Substitutions in a nanobody directed at a bacterial cytoplasmic protein

Target, a cytoplasmic protein from bacteria (possibly a single domain of it): MKQKLLFLVFTDDACRQNHAFMYALECHALGHKVRLILEGPATACLNRLAEGGNFSQLFKRAKDSGLLEGACKTASGGCSTNEKDRDVAKIAGKEGLRLISDLDGHAGIGRFVESGYQIMIF

Starting nanobody (VHH), numbered sequentially along the chain: QVQLQESGGGLVQPGGSLRLSCAASGFTSSIKVMRWYRQAPGEEREFVAFIRLIDGDTNYADSVKGRFTISRDNGKNTLYLQMNSLKPEDTAVYFCVADRILEPLSWGQGTQVTVSS

Predicted structure:
């Protein structure tokens, strides 16, 4: 049965971040409609892309599968005037990752709830 | 292991069409998603299209949407890419890719597509 799943990732733990992406990719492979949003401390996972390792491969697969809805703009430092606080937002821009701000600068989930998505929080 | 062999590349004029094929062999039952990527000289590999094998769902890069169609022949483990309305910017080596999720991607050797008058 095809489900709609939103993976909302808050954790700053690298292992849990990896698993969130792994589960999102697994569910996509099973035929589900999957979207993923990076929130809070999890937006810093974009700094790990430079390492070129397992996470960067998971990220690219998710991106090329259309799973990445975006990252919270406020959590990514996109609203900050401090240049160093904006490092994550700069990486998001380079990757074509949307910075979402539709909930007072944060990424809202209401449209997903109304569309029948089950919310998976990490 | 999965082995992938592309074919169907060649030289074509702008506005023309080509159909790429990719034959998959070996341990093919574990494949979940098949993809096409392309790489122009001096550039990184670019996503083109995927097809999800369990339900046939497809998606395309914006640059090819409406012009390219990905499909498969279930009986022969063959992936296709129908390329219509070709433009010079479509010139690239096209790679067939098998994705078994949580395993390294399996890549074909590529087939050259050249769009030039």
């Amino acid at each position: 049965m095809k489900q709609k799943l939103l993976f909302l990732v808050f954790t700053d733990d690298a292992c849990r971040q990896n698993h969130a992406f792994m589960y999102a990719l697994e569910c996509h492979a099973l035929g589900h409609k999957v979207r993923l949003i990076l929130e809070g401390p999890a937006t810093a996972c974009l700094n790990r892309l430079a390492e070129g390792g397992n996470f960067s491969q998971l990220f690219k697969r998710a991106k090329d599968s259309g799973l990445l809805e975006g990252a919270c703009k406020t959590a990514s430092g996109g609203c900050s005037t401090n240049e160093k606080d904006r490092d994550v937002a700069k990486i998001a821009g380079k990757e074509g990752l949307r910075l979402i701000s539709d909930l007072d600068g944060h990424a809202g989930i209401g449209r997903f709830v109304e569309s029948g998505y089950q919310i998976m929080i990490f | 292991q999965v082995q992938l062999q592309e074919s169907g590349g060649g030289l074509v004029q702008p506005g023309g069409s080509l159909r790429l094929s990719c034959a998959a062999s070996g341990f093919t039952s574990s494949i979940k998603v098949m993809r096409w990527y392309r790489q122009a000289p001096g550039e990184e590999r670019e996503f083109v299209a995927f097809i999800r094998l369990i339900d046939g769902d497809t998606n395309y890069a914006d640059s090819v949407k409406g012009r390219f169609t990905i499909s498969r022949d279930n009986g022969k483990n063959t992936l296709y890419l129908q390329m219509n309305s070709l433009k010079p910017e479509d010139t690239a080596v096209y790679f067939c890719v098998a994705d078994r999720i949580l395993e390294p991607l399996s890549w074909g050797q590529g087939t050259q597509v050249t769009v030039s008058s």

All structures and changes in binding described here are computed predictions, and none has been measured.

1. The candidate L105N alters CDR3, where the nanobody's Leu105 rests against target Arg61. The modelled interaction gets weaker. Asn105 forms a hydrogen bond to Arg61, but this apparently does not make up for the nonpolar contact that leucine offers the long arginine side chain. The starting nanobody remains the template.

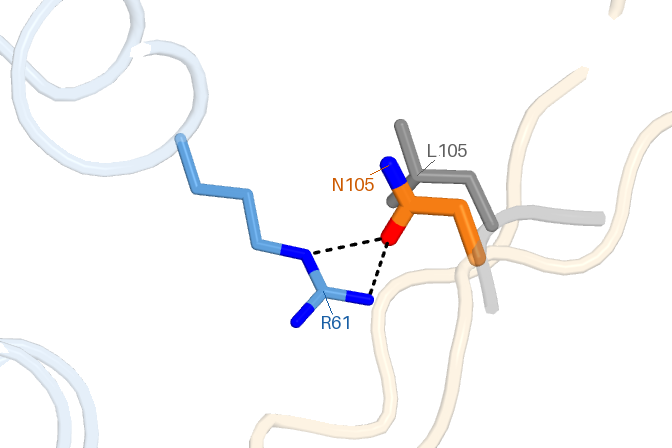
L105N beside target Arg61, with the old side chain in gray, the new one in orange and target residues in blue. In every panel, a dashed line is a polar contact in that particular model; the discussion ignores those that don't recur across predictions.

2. I101L replaces CDR3 Ile101, which lies against Leu25 and Ala29 of a target helix. Predicted binding is essentially unchanged. Leu101 keeps the contact with Leu25 and meets Glu26 instead of Ala29, suggesting that this surface accepts either isomer. The substitution is not retained.

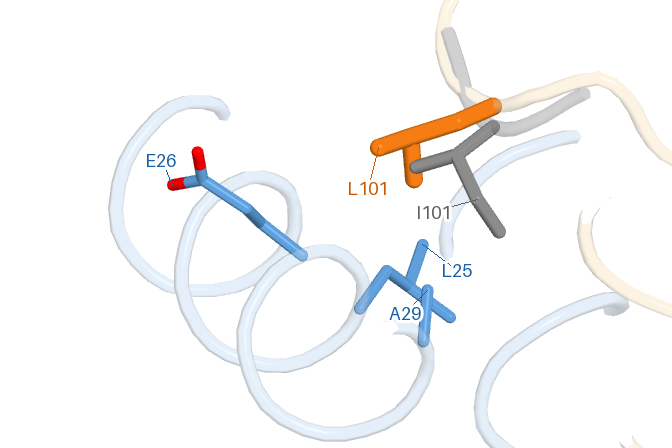
I101L with target Leu25, Glu26 and Ala29.

3. In CDR2, F50L removes an aromatic ring that touches target His28 and Ser65. The substitution is predicted to be tolerated, with no clear gain. Leu50 reaches only Ser65, while the nanobody's Asn59 gains a hydrogen bond to the backbone of target Asp64, which may offset the lost contact. The template keeps Phe50.

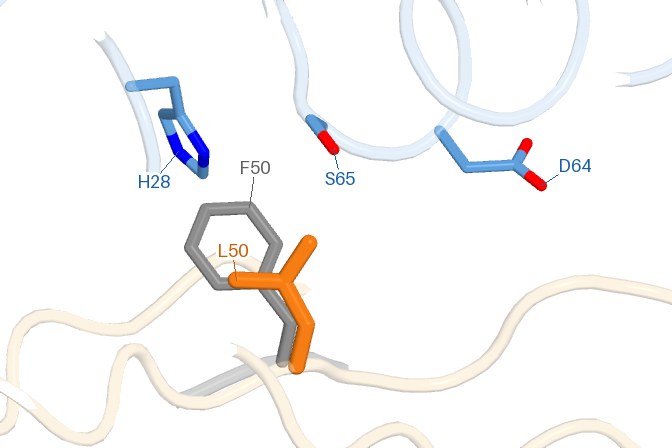
F50L with target His28, Asp64 and Ser65.

4. V33L lengthens a CDR1 side chain that only grazes target His28. The modelled interaction gets stronger. Leu33 comes within reach of His28, Ala29 and Ser65. These contacts are all light, but the extra carbon plausibly helps fill the space between the two target helices that carry these residues. This candidate becomes the template.

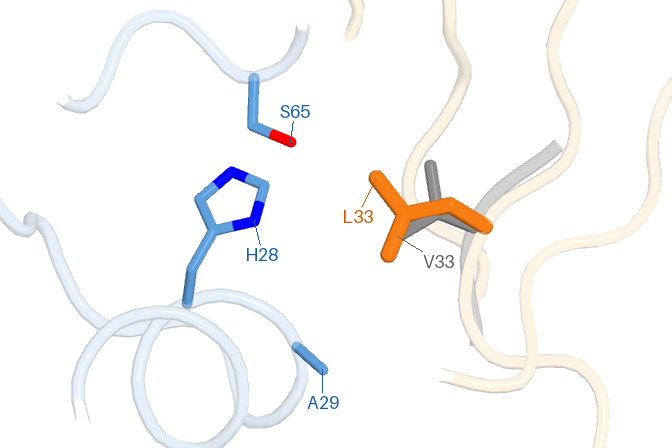
V33L with target His28, Ala29 and Ser65.

5. L105A shortens the CDR3 leucine that leans on target Arg61. This is predicted to be damaging. Ala105 scarcely reaches the arginine. Together with the asparagine result, this suggests that the position needs a nonpolar side chain of some length. Leu105 stays.

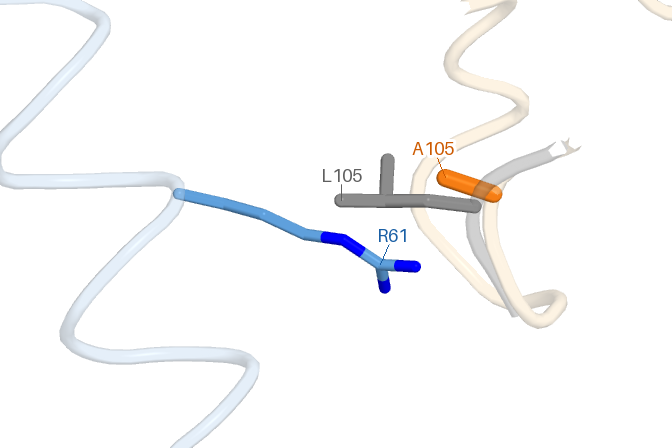
L105A with target Arg61.

6. R52W changes CDR2 Arg52, which hydrogen-bonds to the backbone of target His28 and His32, contacts His28, Ala29 and Gly31, and lies near the like charge of Lys2. The modelled interaction gets much weaker, and no reliable bound arrangement emerges. A rigid indole probably cannot reproduce the several hydrogen bonds that arginine donates where the target helix gives way to a loop. The template is unchanged.

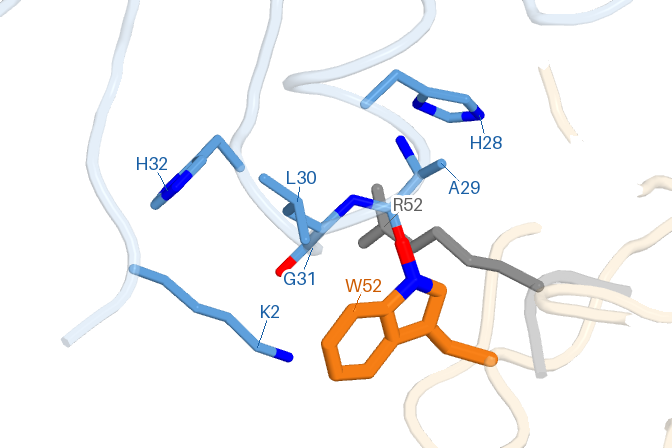
R52W with target Lys2, His28, Ala29, Leu30, Gly31 and His32.

7. The candidate I54S puts a small polar residue in place of CDR2 Ile54, which sits against target Leu30. The prediction is for weaker binding. Ser54 hydrogen-bonds to the backbone of Ala29, but the Leu30 contact disappears, as does the bond from the nanobody's Arg52 to the His32 backbone. Nonpolar contact seems to be worth more here than the new polar bond, and Ile54 is kept.

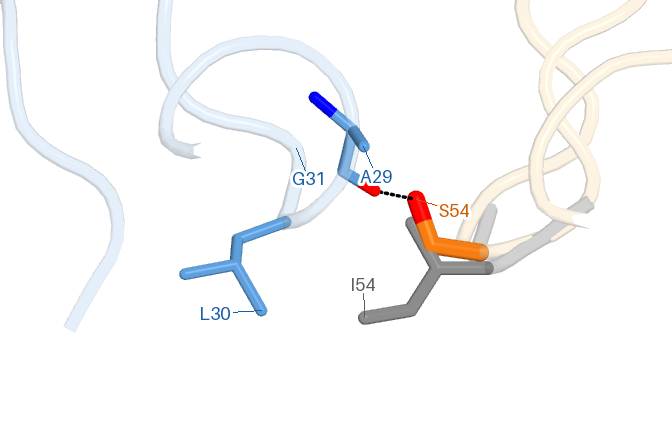
I54S with target Ala29, Leu30 and Gly31.

8. L33P replaces the CDR1 leucine that brushes target His28, Ala29 and Ser65. It is predicted to be severely damaging. Pro33 has no consistent target contact, and neighboring Lys32 loses its contact with target Ala29, although CDR2 and CDR3 pick up contacts elsewhere. Because proline restricts the backbone and lacks an amide hydrogen, it may distort CDR1 as well as vacating the space. Leu33 remains.

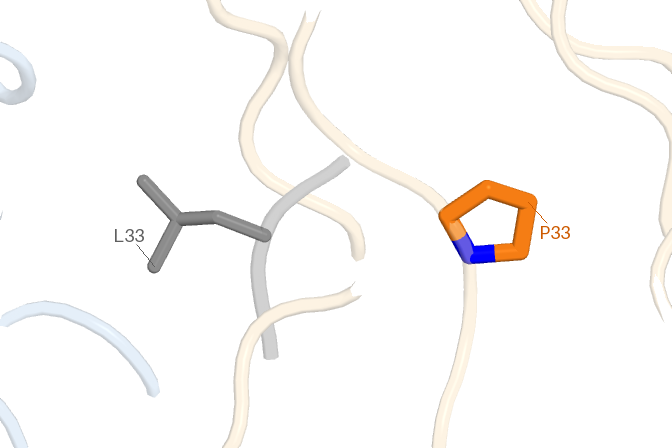
L33P, with the old binder superimposed on the new pose and no target residue near enough to be drawn.

9. N59Y introduces an aromatic ring at CDR2 Asn59, which has no persistent contact with the target in the template. The substitution is predicted to be advantageous. Tyr59 lies against target Ser65 and Gly66, and Arg52 gains a hydrogen bond to the Gly31 backbone, though the salt bridge from the nanobody's Asp99 to Arg61 is lost. The small residues at this helix end probably leave a surface that a flat ring can cover. Tyr59 enters the template.

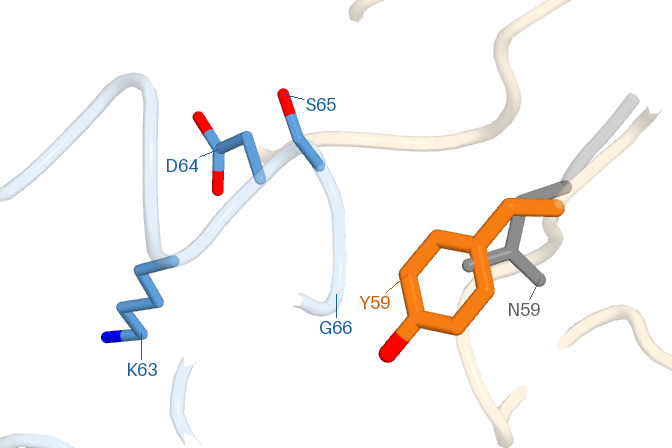
N59Y with target Lys63, Asp64, Ser65 and Gly66.

10. Y59T exchanges the ring lying over target Ser65 and Gly66 for a short, branched side chain. The modelled interaction weakens. Thr59 makes no lasting contact, and the return of the salt bridge between Asp99 and target Arg61 does not compensate. Threonine appears too short for this site, and the template retains Tyr59.

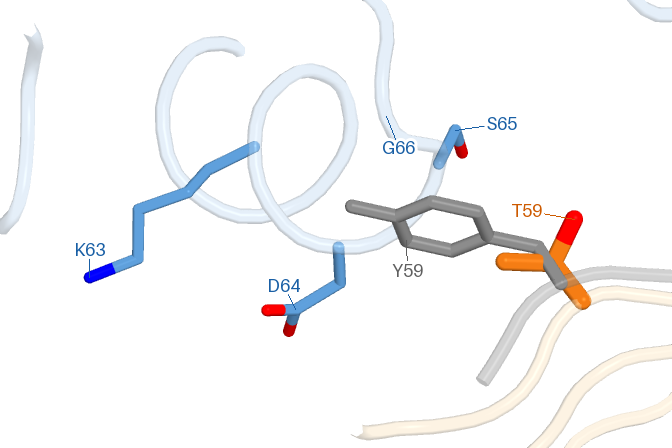
Y59T with target Lys63, Asp64, Ser65 and Gly66.

11. L105I moves the branch point of the CDR3 side chain that adjoins target Arg61. Binding is predicted to weaken. Ile105 still touches Arg61, and Asp99 regains its salt bridge to that residue, so the contacts do not explain the decline. Leucine's particular shape may matter in addition to its nonpolar character. The substitution is dropped.

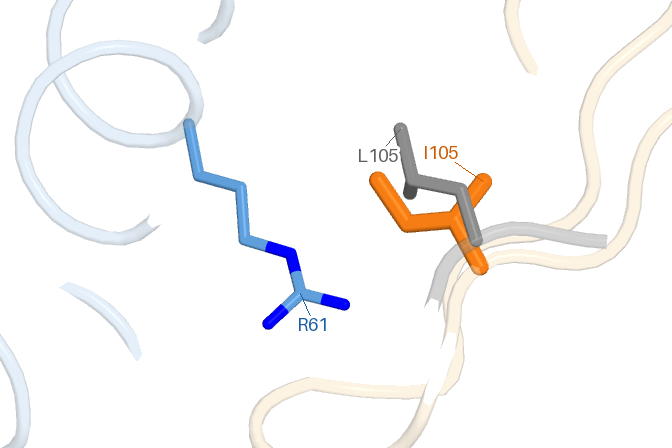
L105I with target Arg61.

12. F50Y/E103D alters both CDR2 Phe50, which contacts target His28 and Ser65, and CDR3 Glu103, whose backbone hydrogen-bonds to Arg61. The modelled interaction stays about level. Tyr50 keeps both contacts and adds hydrogen bonds to His28 and the Ser65 backbone, while Asp103 preserves the backbone bond. The added bonds may only repay the cost of taking a hydroxyl out of water, or the two substitutions may cancel. Neither is carried forward.

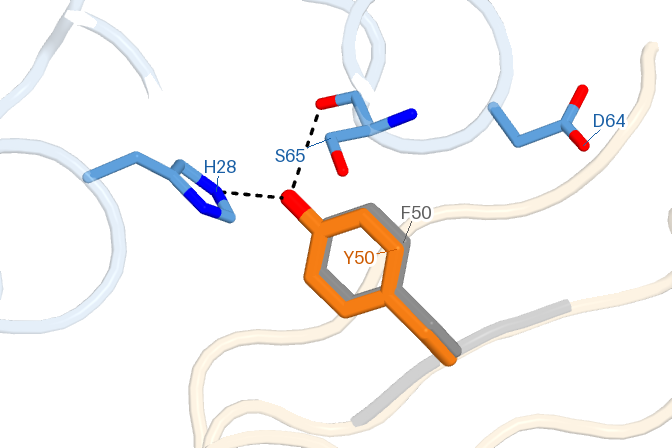
F50Y with target His28, Asp64 and Ser65.

13. R52P replaces the CDR2 arginine that bonds to the backbone of target His28, Gly31 and His32 and to the His28 side chain. The predicted damage is severe, and the nanobody can no longer be placed on the target with confidence. Proline has no hydrogen-bond donor and may also strain CDR2. Its similarity in outcome to the much larger tryptophan points to the loss of arginine's bonds as a shared cause. Arg52 stays.

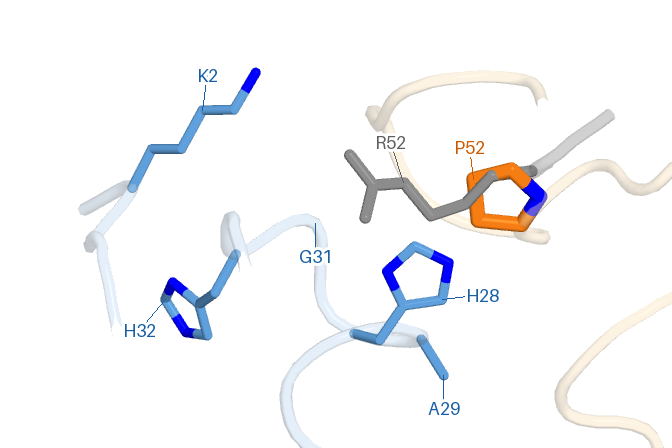
R52P with target Lys2, His28, Ala29, Gly31 and His32.

14. F50H/I101L changes Phe50, which meets target His28 and Ser65, and Ile101, which meets Leu25 and Ala29 and bonds to Arg61 through its backbone. The modelled interaction gets stronger. His50 hydrogen-bonds to His28 and contacts Asp64 and Ser65, Leu101 covers Leu25 and Ala29, and Leu33 settles more closely against His28 and Ala29. Backbone hydrogen bonds to Arg61 and Asp64 are lost, along with the contact of Leu102 with target Met22. A compact polar ring may suit the polar surroundings of position 50. However, I101L was neutral only in an earlier template and F50H is not tested alone, so the gain belongs to the pair. Both join the template.

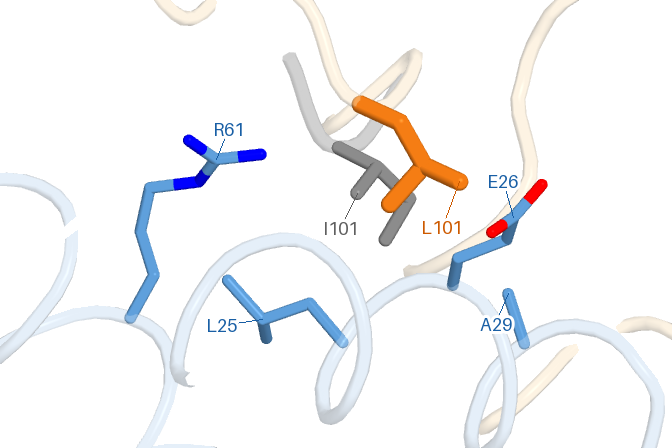
I101L with target Leu25, Glu26, Ala29 and Arg61.

15. Y59T is applied to the updated template, in which Tyr59 spans target Asp64, Ser65 and Gly66. Here it is predicted to be strongly damaging. Thr59 only skims Ser65, and both Leu33 and Leu101 lose their hold on target Ala29, although CDR3 regains backbone bonds to Arg61. The ring may therefore help seat the rest of the nanobody, beyond making contacts of its own. Tyr59 is kept.

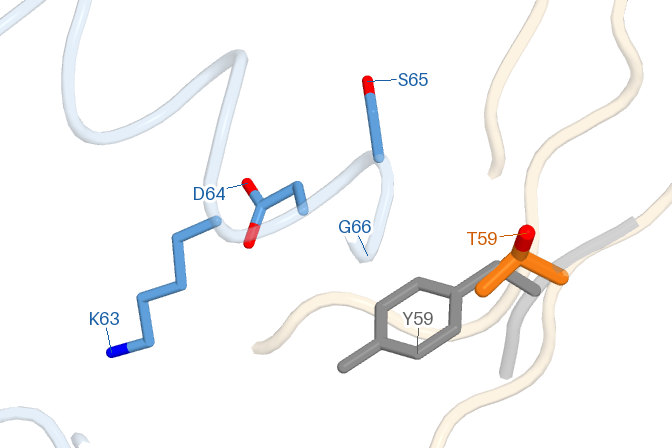
Y59T with target Lys63, Asp64, Ser65 and Gly66.

16. Y59N/D99Y restores the original asparagine where Tyr59 covers target Asp64, Ser65 and Gly66, and replaces CDR3 Asp99, which forms a salt bridge with Arg61 in this template. The modelled interaction becomes far weaker. Asn59 bonds to the backbone of Lys63 and Asp64 and still touches Ser65 and Gly66, while Tyr99 lies against Arg61 without a charge to pair with it. Leu102 gains nonpolar contacts, but Leu33, Tyr37 and Ile54 each lose one of their contacts. Losing either the ring or the charge could contribute, and this candidate cannot separate them. Neither substitution is adopted.

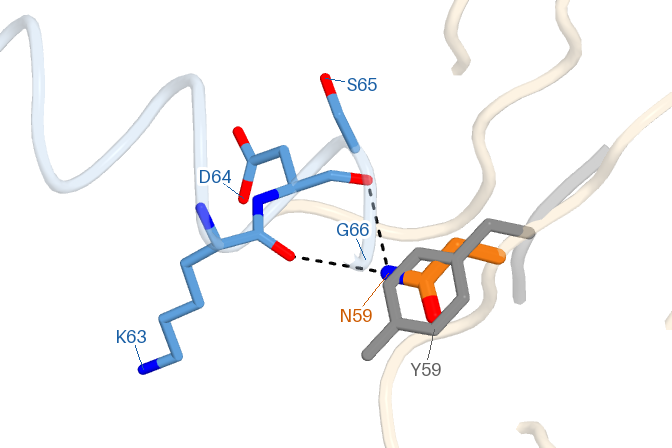
Y59N with target Lys63, Asp64, Ser65 and Gly66.

17. R52Y/D55Q changes two CDR2 residues: Arg52, bonded to target His28 and His32, and Asp55, which forms a salt bridge with Lys2. Predicted binding falls sharply, and modelling yields no dependable complex. The other replacements of Arg52 suggest that its loss could be sufficient, so the contribution of Asp55 remains unknown. The template keeps both residues.

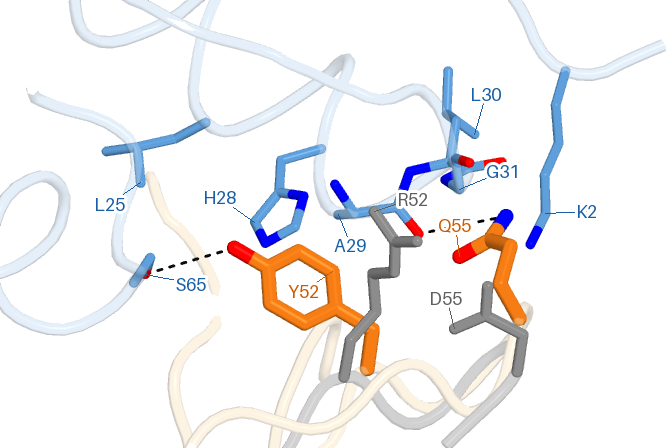
R52Y/D55Q with target Lys2, Leu25, His28, Ala29, Leu30, Gly31 and Ser65.

18. R35K preserves the charge of CDR1 Arg35, which hydrogen-bonds to target Ser65 and the Arg61 backbone and lies against Arg61 and Asp64. The substitution is predicted to be damaging. Lys35 makes only marginal contact with Arg61, Glu103 trades its salt bridge to that residue for a backbone bond, and Leu33 loses its contact with Ala29. The reach and multiple donors of the guanidinium group seem to matter more than positive charge alone. Arg35 remains.

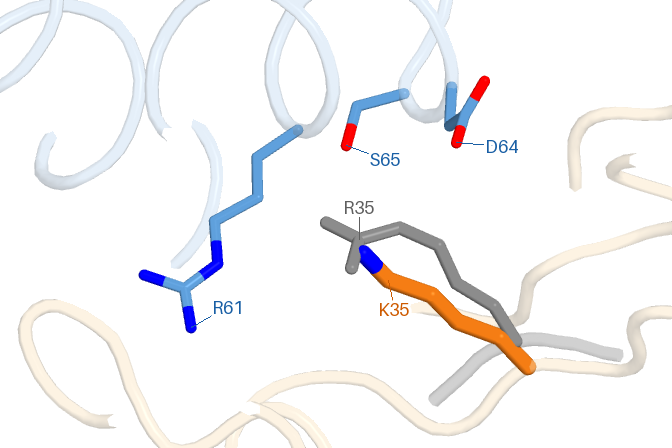
R35K with target Arg61, Asp64 and Ser65.

19. D99H replaces the CDR3 aspartate paired with target Arg61. The modelled interaction gets much weaker. His99 touches Arg61 but forms no salt bridge, Leu33 loses contact with His28 and Ala29, and Leu101 loses Ala29. Since candidate 9 improves despite losing this salt bridge, the missing charge may be only part of the cause, with the bulkier ring also shifting the nanobody. Asp99 is retained.

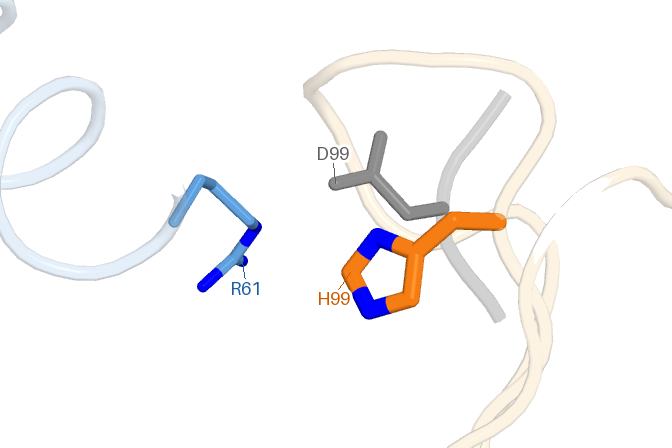
D99H with target Arg61.

The best design overall is candidate 14, which differs from the start by V33L/F50H/N59Y/I101L. Its predicted binding is much stronger than that of the starting nanobody, and its interface is modelled with confidence.

Final nanobody: QVQLQESGGGLVQPGGSLRLSCAASGFTSSIKLMRWYRQAPGEEREFVAHIRLIDGDTYYADSVKGRFTISRDNGKNTLYLQMNSLKPEDTAVYFCVADRLLEPLSWGQGTQVTVSS

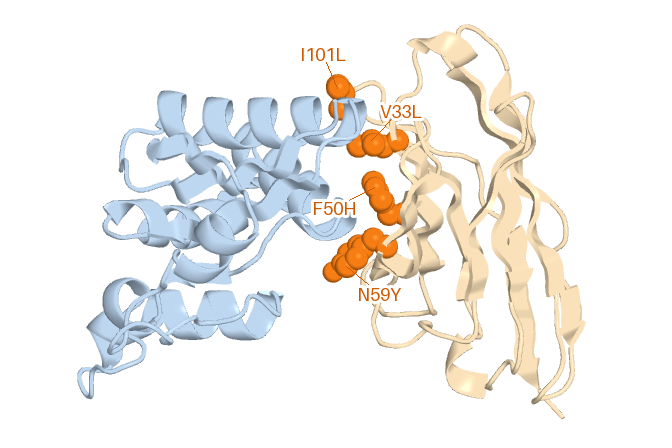
The final complex, with the target in pale blue, the nanobody in pale orange and the side chains that differ from the start as orange spheres.

The predictions favor a binder that bridges two target helices and the loops that follow them. On the helix bearing His28, they favor arginine at nanobody position 52 to bond to the target backbone, leucine at 33 against His28 and Ala29, a nonpolar residue such as isoleucine at 54 against Leu30, and leucine or isoleucine at 101 against Leu25. Position 50, between the helices, accepts several side chains, with histidine favored when combined with Leu101.

On the other helix, the predictions favor tyrosine at 59 over target Asp64, Ser65 and Gly66, and arginine at 35 bonding to Ser65 and the Arg61 backbone. Target Arg61 is best met by a small acidic residue at 99 and by leucine at 105. In the final model, Glu103 also pairs with Arg61, Asp55 pairs with Lys2, and framework Tyr37 and Phe47 contact Asp64, although none of these is tested individually.

The predictions most strongly disfavor replacing Arg52, placing proline at 33, shortening Tyr59 or putting a ring at 99. They also argue against trading nonpolar contact at 54 or 105 for a single hydrogen bond, and against assuming that a close relative will serve, as with lysine at 35 or isoleucine at 105.